Designing a nanobody against a DUF6894 domain

How does a protein grip a surface that is both acidic and greasy? The target, a DUF6894 domain-containing protein from Hyphomicrobiales, poses this problem with a site where aspartates and glutamates lie among nonpolar side chains. Burying the nonpolar groups is favorable, but burying a carboxylate without a partner is costly.

Target sequence: MPRYFFHARVDGDLIPDREGFELRDADQAWRAATAVAVDLVEGESAGVALSIVIVVDDGAGNIVLEMPVSEAIASLDCPPRSN

Starting nanobody: QVQLQESGGGLVQAGGSLRLSCAASERAYLFRIMGWFRQGPGKEREFAAAIDWRTGTTYYADSVKGRFTISRDNDKNTVYLQMNSLKPDDTAVYYCAALIYGLGRSPSSELAYNYWGQGTQVTVSS

This is the structural model for those sequences.
Amino acid sequence: MPRYFFHARVDGDLIPDREGFELRDADQAWRAATAVAVDLVEGESAGVALSIVIVVDDGAGNIVLEMPVSEAIASLDCPPRSN
Amino acid sequence: QVQLQESGGGLVQAGGSLRLSCAASERAYLFRIMGWFRQGPGKEREFAAAIDWRTGTTYYADSVKGRFTISRDNDKNTVYLQMNSLKPDDTAVYYCAALIYGLGRSPSSELAYNYWGQGTQVTVSS
């Protein structure tokens, strides 16, 4: 399985993820980044966490996605649609 | 810059107690898990204890269960490690560490932790 690294950019500083997660593909990486965003806002200062950007790379120096925490959380305020 | 500052180390006789403290200088609002690791003479660094900052859930290595207690002061950016019934084998440099999100992380995995203190020496004499 590919390994993806989920870094947090805070005030311009990158907080590296050294462990990473083995995930099947980029779709799972996108879902994991959303879950990281939720985890960050569940901390002590949700408002400050909204300025964080989750930066995901594939361990080879390629950025797979950049997810602002504020955008991730805003998308969750809409009720999920089930089929 | 985030700094984790350990204090409370020292020399103690076997059977004694010590309380370690670790204070964060900034960005403690990001911390999800704070923990303690230790490295004895000639040994690899190993997990001792951790606490989930949000839930209060505690985690302990088998070697310290029942003797060590990790706790947090909710009004401060500080975590404590109360070490009771100390043995010579507990002699080590104790490191405080912090992790900014807990998703898919083991509190015992060194690579999961984003910030580390400089360490404080605990020496337990016979």

Nothing here was measured: every structure and outcome is a computer prediction. Numbering runs sequentially along each chain, with no antibody scheme, and CDR1 to CDR3 are the nanobody's binding loops. Replaced residues belong to the binder, and the residues they touch belong to the target. Each variant is built on, and compared with, the best design so far.

Problem. Arg54 in CDR2 forms a salt bridge with Glu42, and Ala112 in CDR3 grazes Glu19. What happens to affinity on changing arginine 54 to tyrosine and alanine 112 to valine?

Solution. Predicted affinity falls. Tyr54 rests on Glu42 and Gly43, Val112 meets Glu19, and the binder's Ser109 loses its hydrogen bond to Glu19. Less polar neighbors may suit these acids poorly, but neither replacement can be singled out.

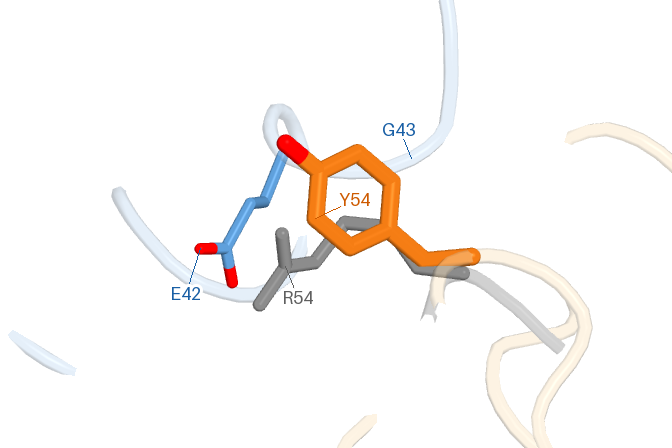
Arginine 54 to tyrosine near target Glu42 and Gly43, with the old side chain gray, the new orange and the target blue. Each close-up shows one of several predicted models, with close polar atoms joined by dashes; only those that persist from model to model count as bonds in the text.

Problem. In CDR1, Arg27 pairs with Asp11 and Asp13, and Tyr29 touches Ser45 and Val48. Trp53 in CDR2 brushes Glu44, while the Gly102 backbone in CDR3 bonds to Asp39. Does changing arginine 27 to tyrosine, tyrosine 29 to threonine, tryptophan 53 to asparagine and glycine 102 to asparagine improve binding, or is it a liability?

Solution. It is a predicted liability. Tyr27 offers Asp11 a hydrogen bond in place of two salt bridges, and Thr29 misses Val48. Either loss could contribute.

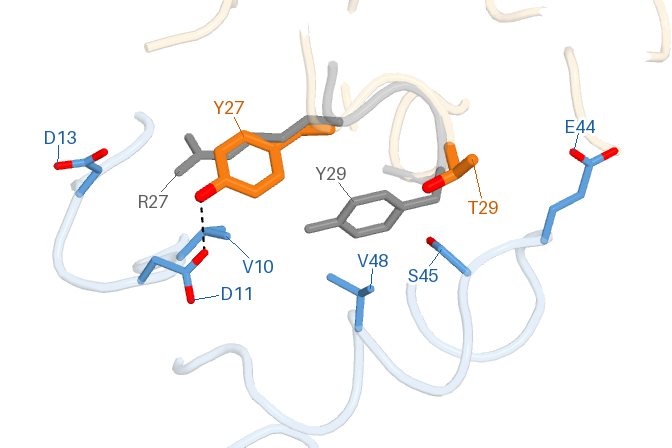
Arginine 27 to tyrosine and tyrosine 29 to threonine, with target Val10, Asp11, Asp13, Ser45 and Val48.

Problem. Arg54 pairs with Glu42. In CDR3, Gly102 bonds to Asp39, Arg105 pairs with Asp17 and Glu19, and Ser109 bonds to Glu19. Is binding diminished by changing arginine 54 to glutamate, glycine 102 to histidine, arginine 105 to glycine and serine 109 to proline?

Solution. No, predicted binding is about the same. Three salt bridges and the serine's hydrogen bond disappear, while His102 keeps the backbone bond. Those charge pairs may be worth little, unless other changes compensate.

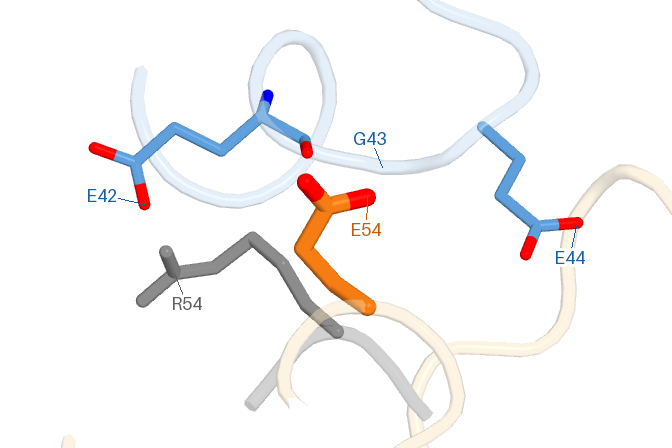
Arginine 54 to glutamate beside target Glu42, Gly43 and Glu44.

Problem. Tyr115 in CDR3 lies against Ile15 on a target strand. What happens to affinity on changing tyrosine 115 to phenylalanine?

Solution. Predicted affinity rises, and the replacement is carried forward. The contact is unchanged, but a ring without a hydroxyl plausibly suits the nonpolar isoleucine better.

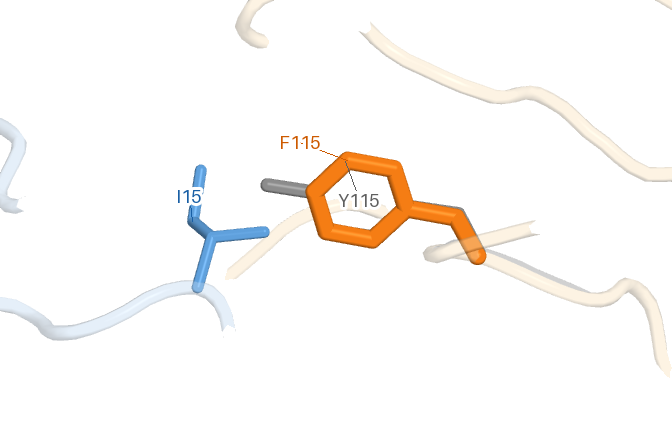
Tyrosine 115 to phenylalanine beside target Ile15.

Problem. In CDR1, Arg27 pairs with Asp11 and Asp13, and Arg32 with Asp39. Ala112 skims Glu19, and Asn114 in CDR3 bonds to the Pro16 backbone. Does changing arginine 27 to phenylalanine, arginine 32 to lysine, alanine 112 to arginine and asparagine 114 to phenylalanine help or hurt?

Solution. It hurts predicted binding badly. Arg112 gains a salt bridge with Glu19, but Lys32 shifts its pairing to Glu42, and both phenylalanines give up polar bonds for packing. Those losses probably outweigh the gain.

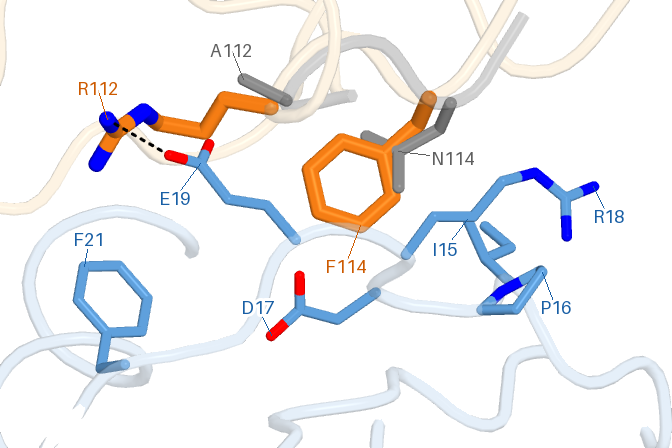
Asparagine 114 to phenylalanine and alanine 112 to arginine, with target Ile15, Pro16, Asp17 and Glu19.

Problem. In CDR3, Tyr101 bonds to the Phe6 backbone and touches Val36 and Asp39, while Phe115 touches Ile15. Met34 in CDR1 and Pro107 in CDR3 make no lasting contact. Is binding diminished by changing methionine 34 to arginine, tyrosine 101 to tryptophan, proline 107 to tyrosine and phenylalanine 115 to tyrosine?

Solution. Yes, predicted binding is greatly diminished. Trp101 packs broadly but loses the Phe6 hydrogen bond, and Tyr115 undoes the earlier gain. Arg34 and Tyr107 stay off the target, though they could disturb the nanobody itself.

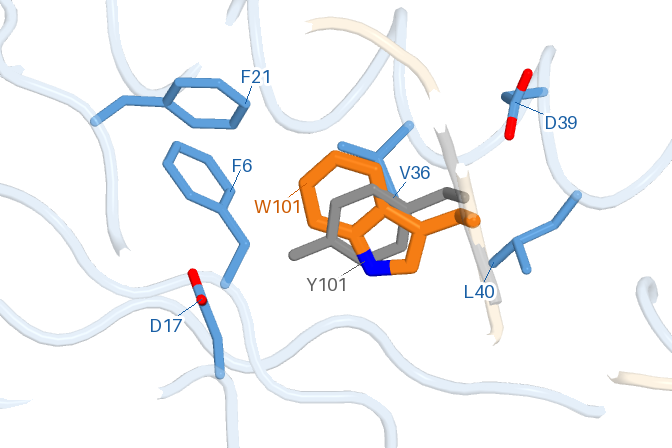
Tyrosine 101 to tryptophan among target Phe6, Phe21, Val36 and Leu40.

Problem. Arg54 pairs with Glu42, and Ala112 grazes Glu19. In CDR3, Gly102 and Leu103 bond to Asp39 through their backbones, and the leucine touches Ala35 and Val36. What happens to affinity on changing arginine 54 to lysine, glycine 102 to alanine, leucine 103 to isoleucine and alanine 112 to serine?

Solution. Predicted affinity rises, and all four are kept. Lys54 bonds to the Glu42 backbone, Ile103 extends its packing to Asp39, and Ser112 takes over the Glu19 hydrogen bond from the binder's Ser109. A closer fit along the target helix may help, but credit belongs to the set.

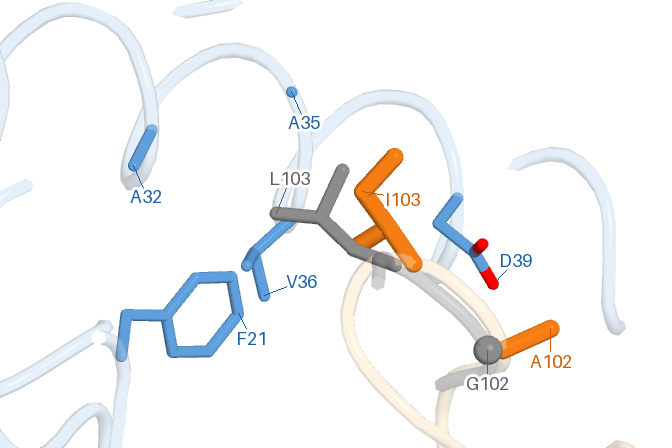
Leucine 103 to isoleucine and glycine 102 to alanine, with target Ala35, Val36 and Asp39.

Problem. In CDR3, Gly104 only brushes Glu19 and Phe21, while Leu111 rests on Glu19. Does changing glycine 104 to phenylalanine and leucine 111 to asparagine improve binding, or is it a liability?

Solution. Neither; the prediction is neutral, and neither is kept. Asn111 still touches Glu19. Phe104 reaches the target's Phe21, Ala32 and Val36, but the binder's Tyr101 loses Phe21, so one contact may simply displace another.

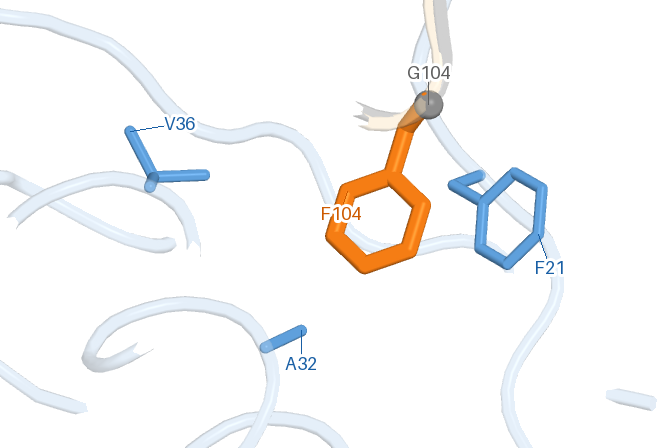
Glycine 104 to phenylalanine beside target Phe21, Ala32 and Val36.

Problem. Arg32 pairs with Asp39, Tyr101 spans Phe6, Phe21 and the helix, and Gly104 and Ser109 graze Glu19. Is binding diminished by changing arginine 32 to tyrosine, tyrosine 101 to isoleucine, glycine 104 to isoleucine and serine 109 to lysine?

Solution. Yes, severely, in the prediction. No reliable binding arrangement emerges, so new contacts cannot be read. Removing two partners of Asp39 together is a plausible cause.

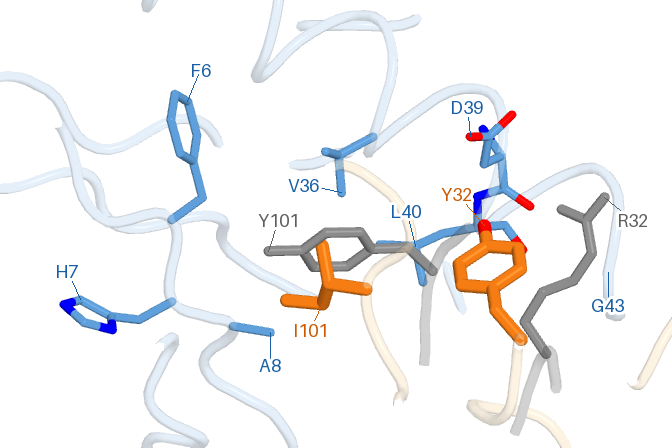
Tyrosine 101 to isoleucine and arginine 32 to tyrosine, with target Phe6, Val36, Asp39 and Leu40.

Problem. Tyr29 touches Val48, Arg32 pairs with Asp39, Ile103 lies on the helix, and Gly104 skims Phe21. What happens to affinity on changing tyrosine 29 to valine, arginine 32 to asparagine, isoleucine 103 to phenylalanine and glycine 104 to lysine?

Solution. Predicted affinity falls. Val29 retains Val48, and Phe103 and Lys104 reach Phe21, which the binder's Tyr101 again loses. Asn32 bonds only to the Asp39 backbone. The binder's Lys54 picks up the salt bridge, perhaps an inadequate substitute.

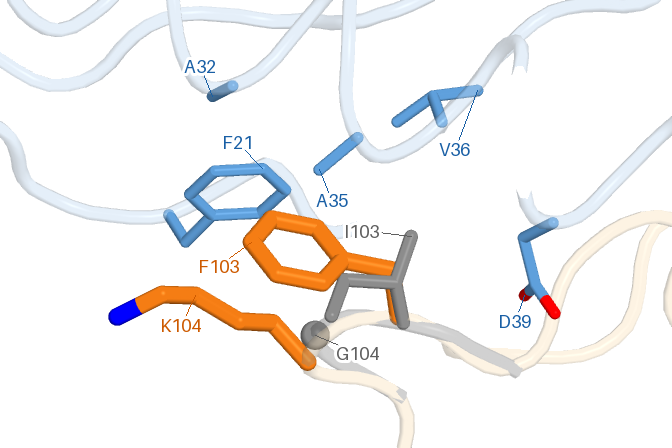
Isoleucine 103 to phenylalanine and glycine 104 to lysine, with target Phe21, Ala35, Val36 and Asp39.

Problem. Ser112 hydrogen-bonds to Glu19, and Phe115 touches Ile15. Does changing serine 112 to lysine and phenylalanine 115 to tryptophan help or hurt?

Solution. It is predicted to hurt greatly. Lys112 touches Glu19 with neither a hydrogen bond nor a salt bridge, and Trp115 still meets Ile15. Added bulk may be at fault, but the contacts hardly explain so large a drop.

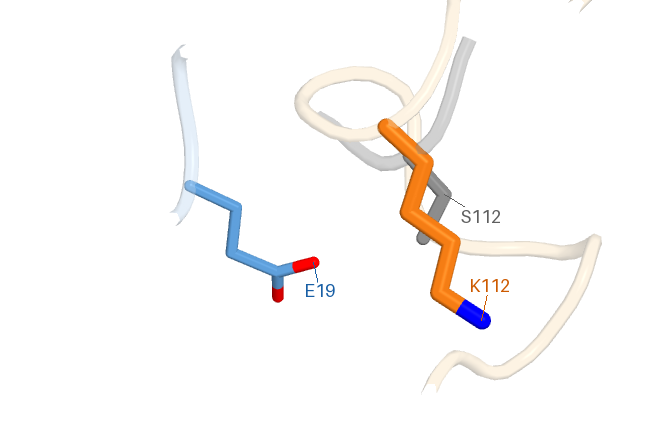
Serine 112 to lysine beside target Glu19.

Problem. Trp53 in CDR2 now has no stable contact, and Ser109 grazes Glu19. Is binding diminished by changing tryptophan 53 to leucine and serine 109 to asparagine?

Solution. No; predicted binding is enhanced, and both are carried forward. Asn109 hydrogen-bonds to Glu19, probably thanks to its longer reach. Leu53 stays off the target, though it could contribute indirectly.

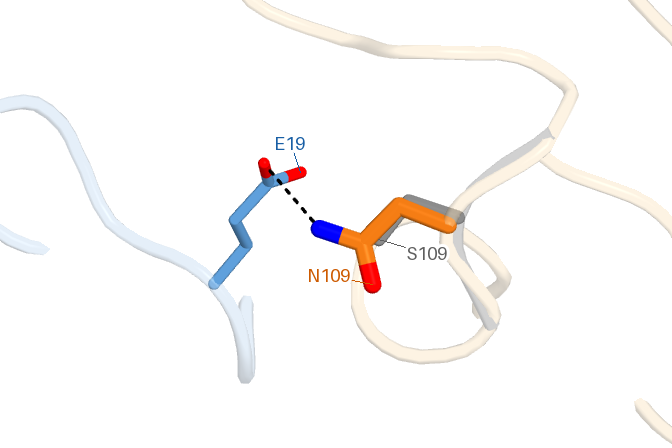
Serine 109 to asparagine beside target Glu19.

Problem. In CDR1, Leu30 rests on Val10, and Arg32 pairs with Asp39. What happens to affinity on changing leucine 30 to phenylalanine and arginine 32 to glycine?

Solution. Predicted affinity falls sharply. Phe30 moves to Val48, Gly32 loses contact, and the binder's Arg27 lets go of Val10 and Asp13. CDR1 seems to lose its footing, even though the binder's Lys54 pairs with Asp39.

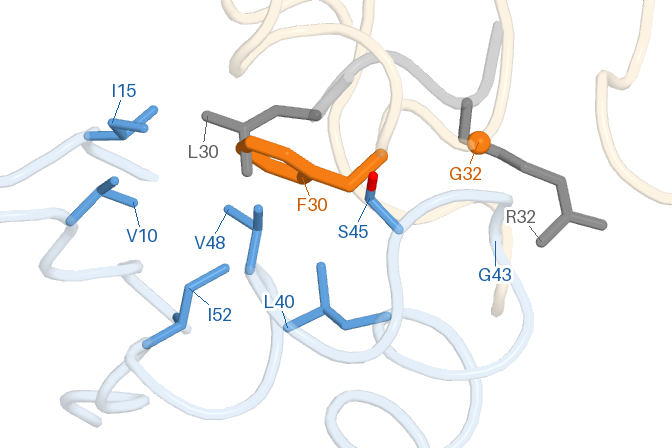
Leucine 30 to phenylalanine and arginine 32 to glycine, with target Val10, Leu40 and Val48.

Problem. Tyr101 bonds to the Phe6 backbone and packs against Phe21, Val36, Asp39 and Leu40. Does changing tyrosine 101 to threonine improve binding, or is it a liability?

Solution. It is a predicted liability. Thr101 touches Val36 and bonds to Asp39, but appears too short to reach Phe6. Its CDR3 neighbors also lose contacts, suggesting that the tyrosine positions the loop.

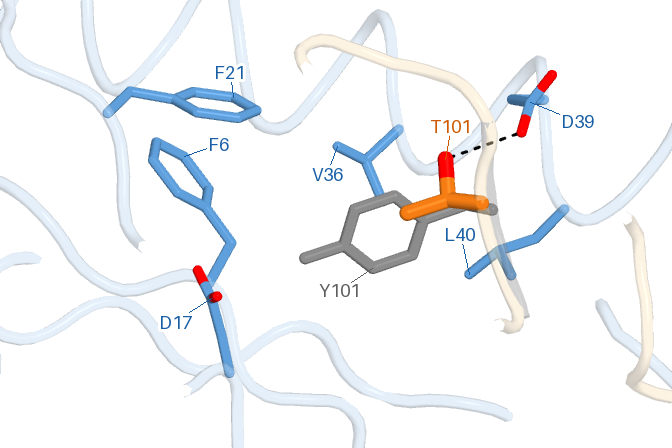
Tyrosine 101 to threonine among target Phe6, Phe21, Val36, Asp39 and Leu40.

Problem. Tyr101 combines that hydrogen bond to Phe6 with a ring in largely nonpolar surroundings. Is binding diminished by changing tyrosine 101 to arginine?

Solution. Yes, predicted binding is far weaker. Arg101 keeps the Phe6 bond and adds a salt bridge with Asp17, but packs only against Val36. Polar bonds apparently cannot replace the ring, and partly burying a charge may add to the cost.

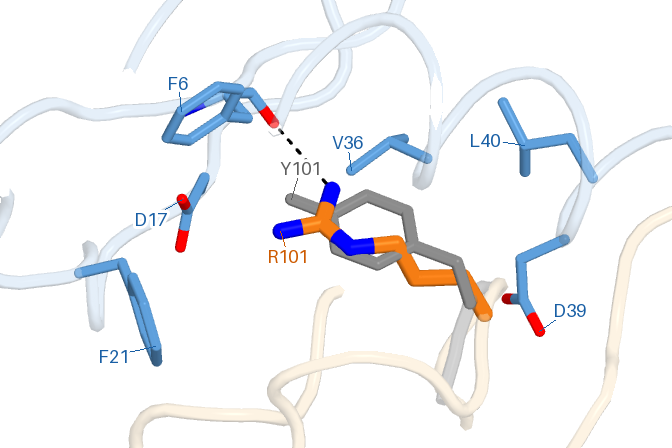
Tyrosine 101 to arginine among target Phe6, Asp17, Phe21 and Val36.

Problem. Phe31 in CDR1 brushes Gly43. In CDR3, Ala102 bonds to Asp39, Glu110 grazes Arg18, and Asn114 bonds to the Pro16 backbone. What happens to affinity on changing phenylalanine 31 to serine, alanine 102 to arginine, glutamate 110 to glutamine and asparagine 114 to leucine?

Solution. Predicted affinity drops steeply, and the model finds no dependable placement for the binder. Leucine's side chain cannot supply the asparagine's hydrogen bond, but the cause remains unresolved.

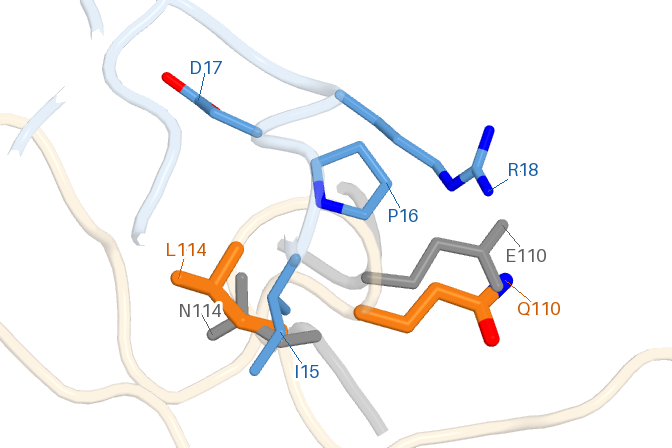
Asparagine 114 to leucine and glutamate 110 to glutamine, with target Ile15, Pro16, Asp17 and Arg18.

The best design overall carries Leu53, Lys54, Ala102, Ile103, Asn109, Ser112 and Phe115. It is predicted to bind far better than the starting nanobody, with a confidently modelled interface.

Final sequence: QVQLQESGGGLVQAGGSLRLSCAASERAYLFRIMGWFRQGPGKEREFAAAIDLKTGTTYYADSVKGRFTISRDNDKNTVYLQMNSLKPDDTAVYYCAALIYAIGRSPSNELSYNFWGQGTQVTVSS

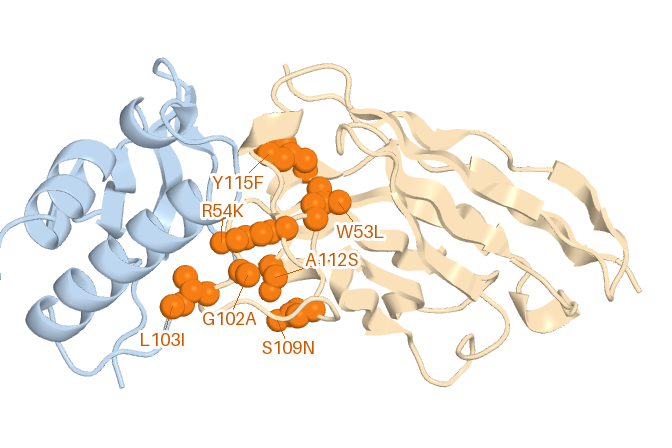
The final complex, with the target pale blue, the binder pale orange and side chains that differ from the start as orange spheres.

So what does this target want? The predictions favor tyrosine at binder position 101, packing between Phe21 and the helix while bonding to the Phe6 backbone, and phenylalanine at 115 against Ile15. Evidence from grouped replacements also favors Arg32 and the backbones of 102 and 103 around Asp39, isoleucine at 103 on the helix, Arg27 and Leu30 near Val10, and Asn114 at the Pro16 backbone. Compact, neutral hydrogen-bond donors at 109 and 112 appear to suit Glu19.

The predictions argue against replacing the binder's Tyr101 or Arg32, and against long cationic side chains at 112. Extra bulk at 104 brings no evident gain, and on this acidic surface a new salt bridge does not ensure better predicted binding.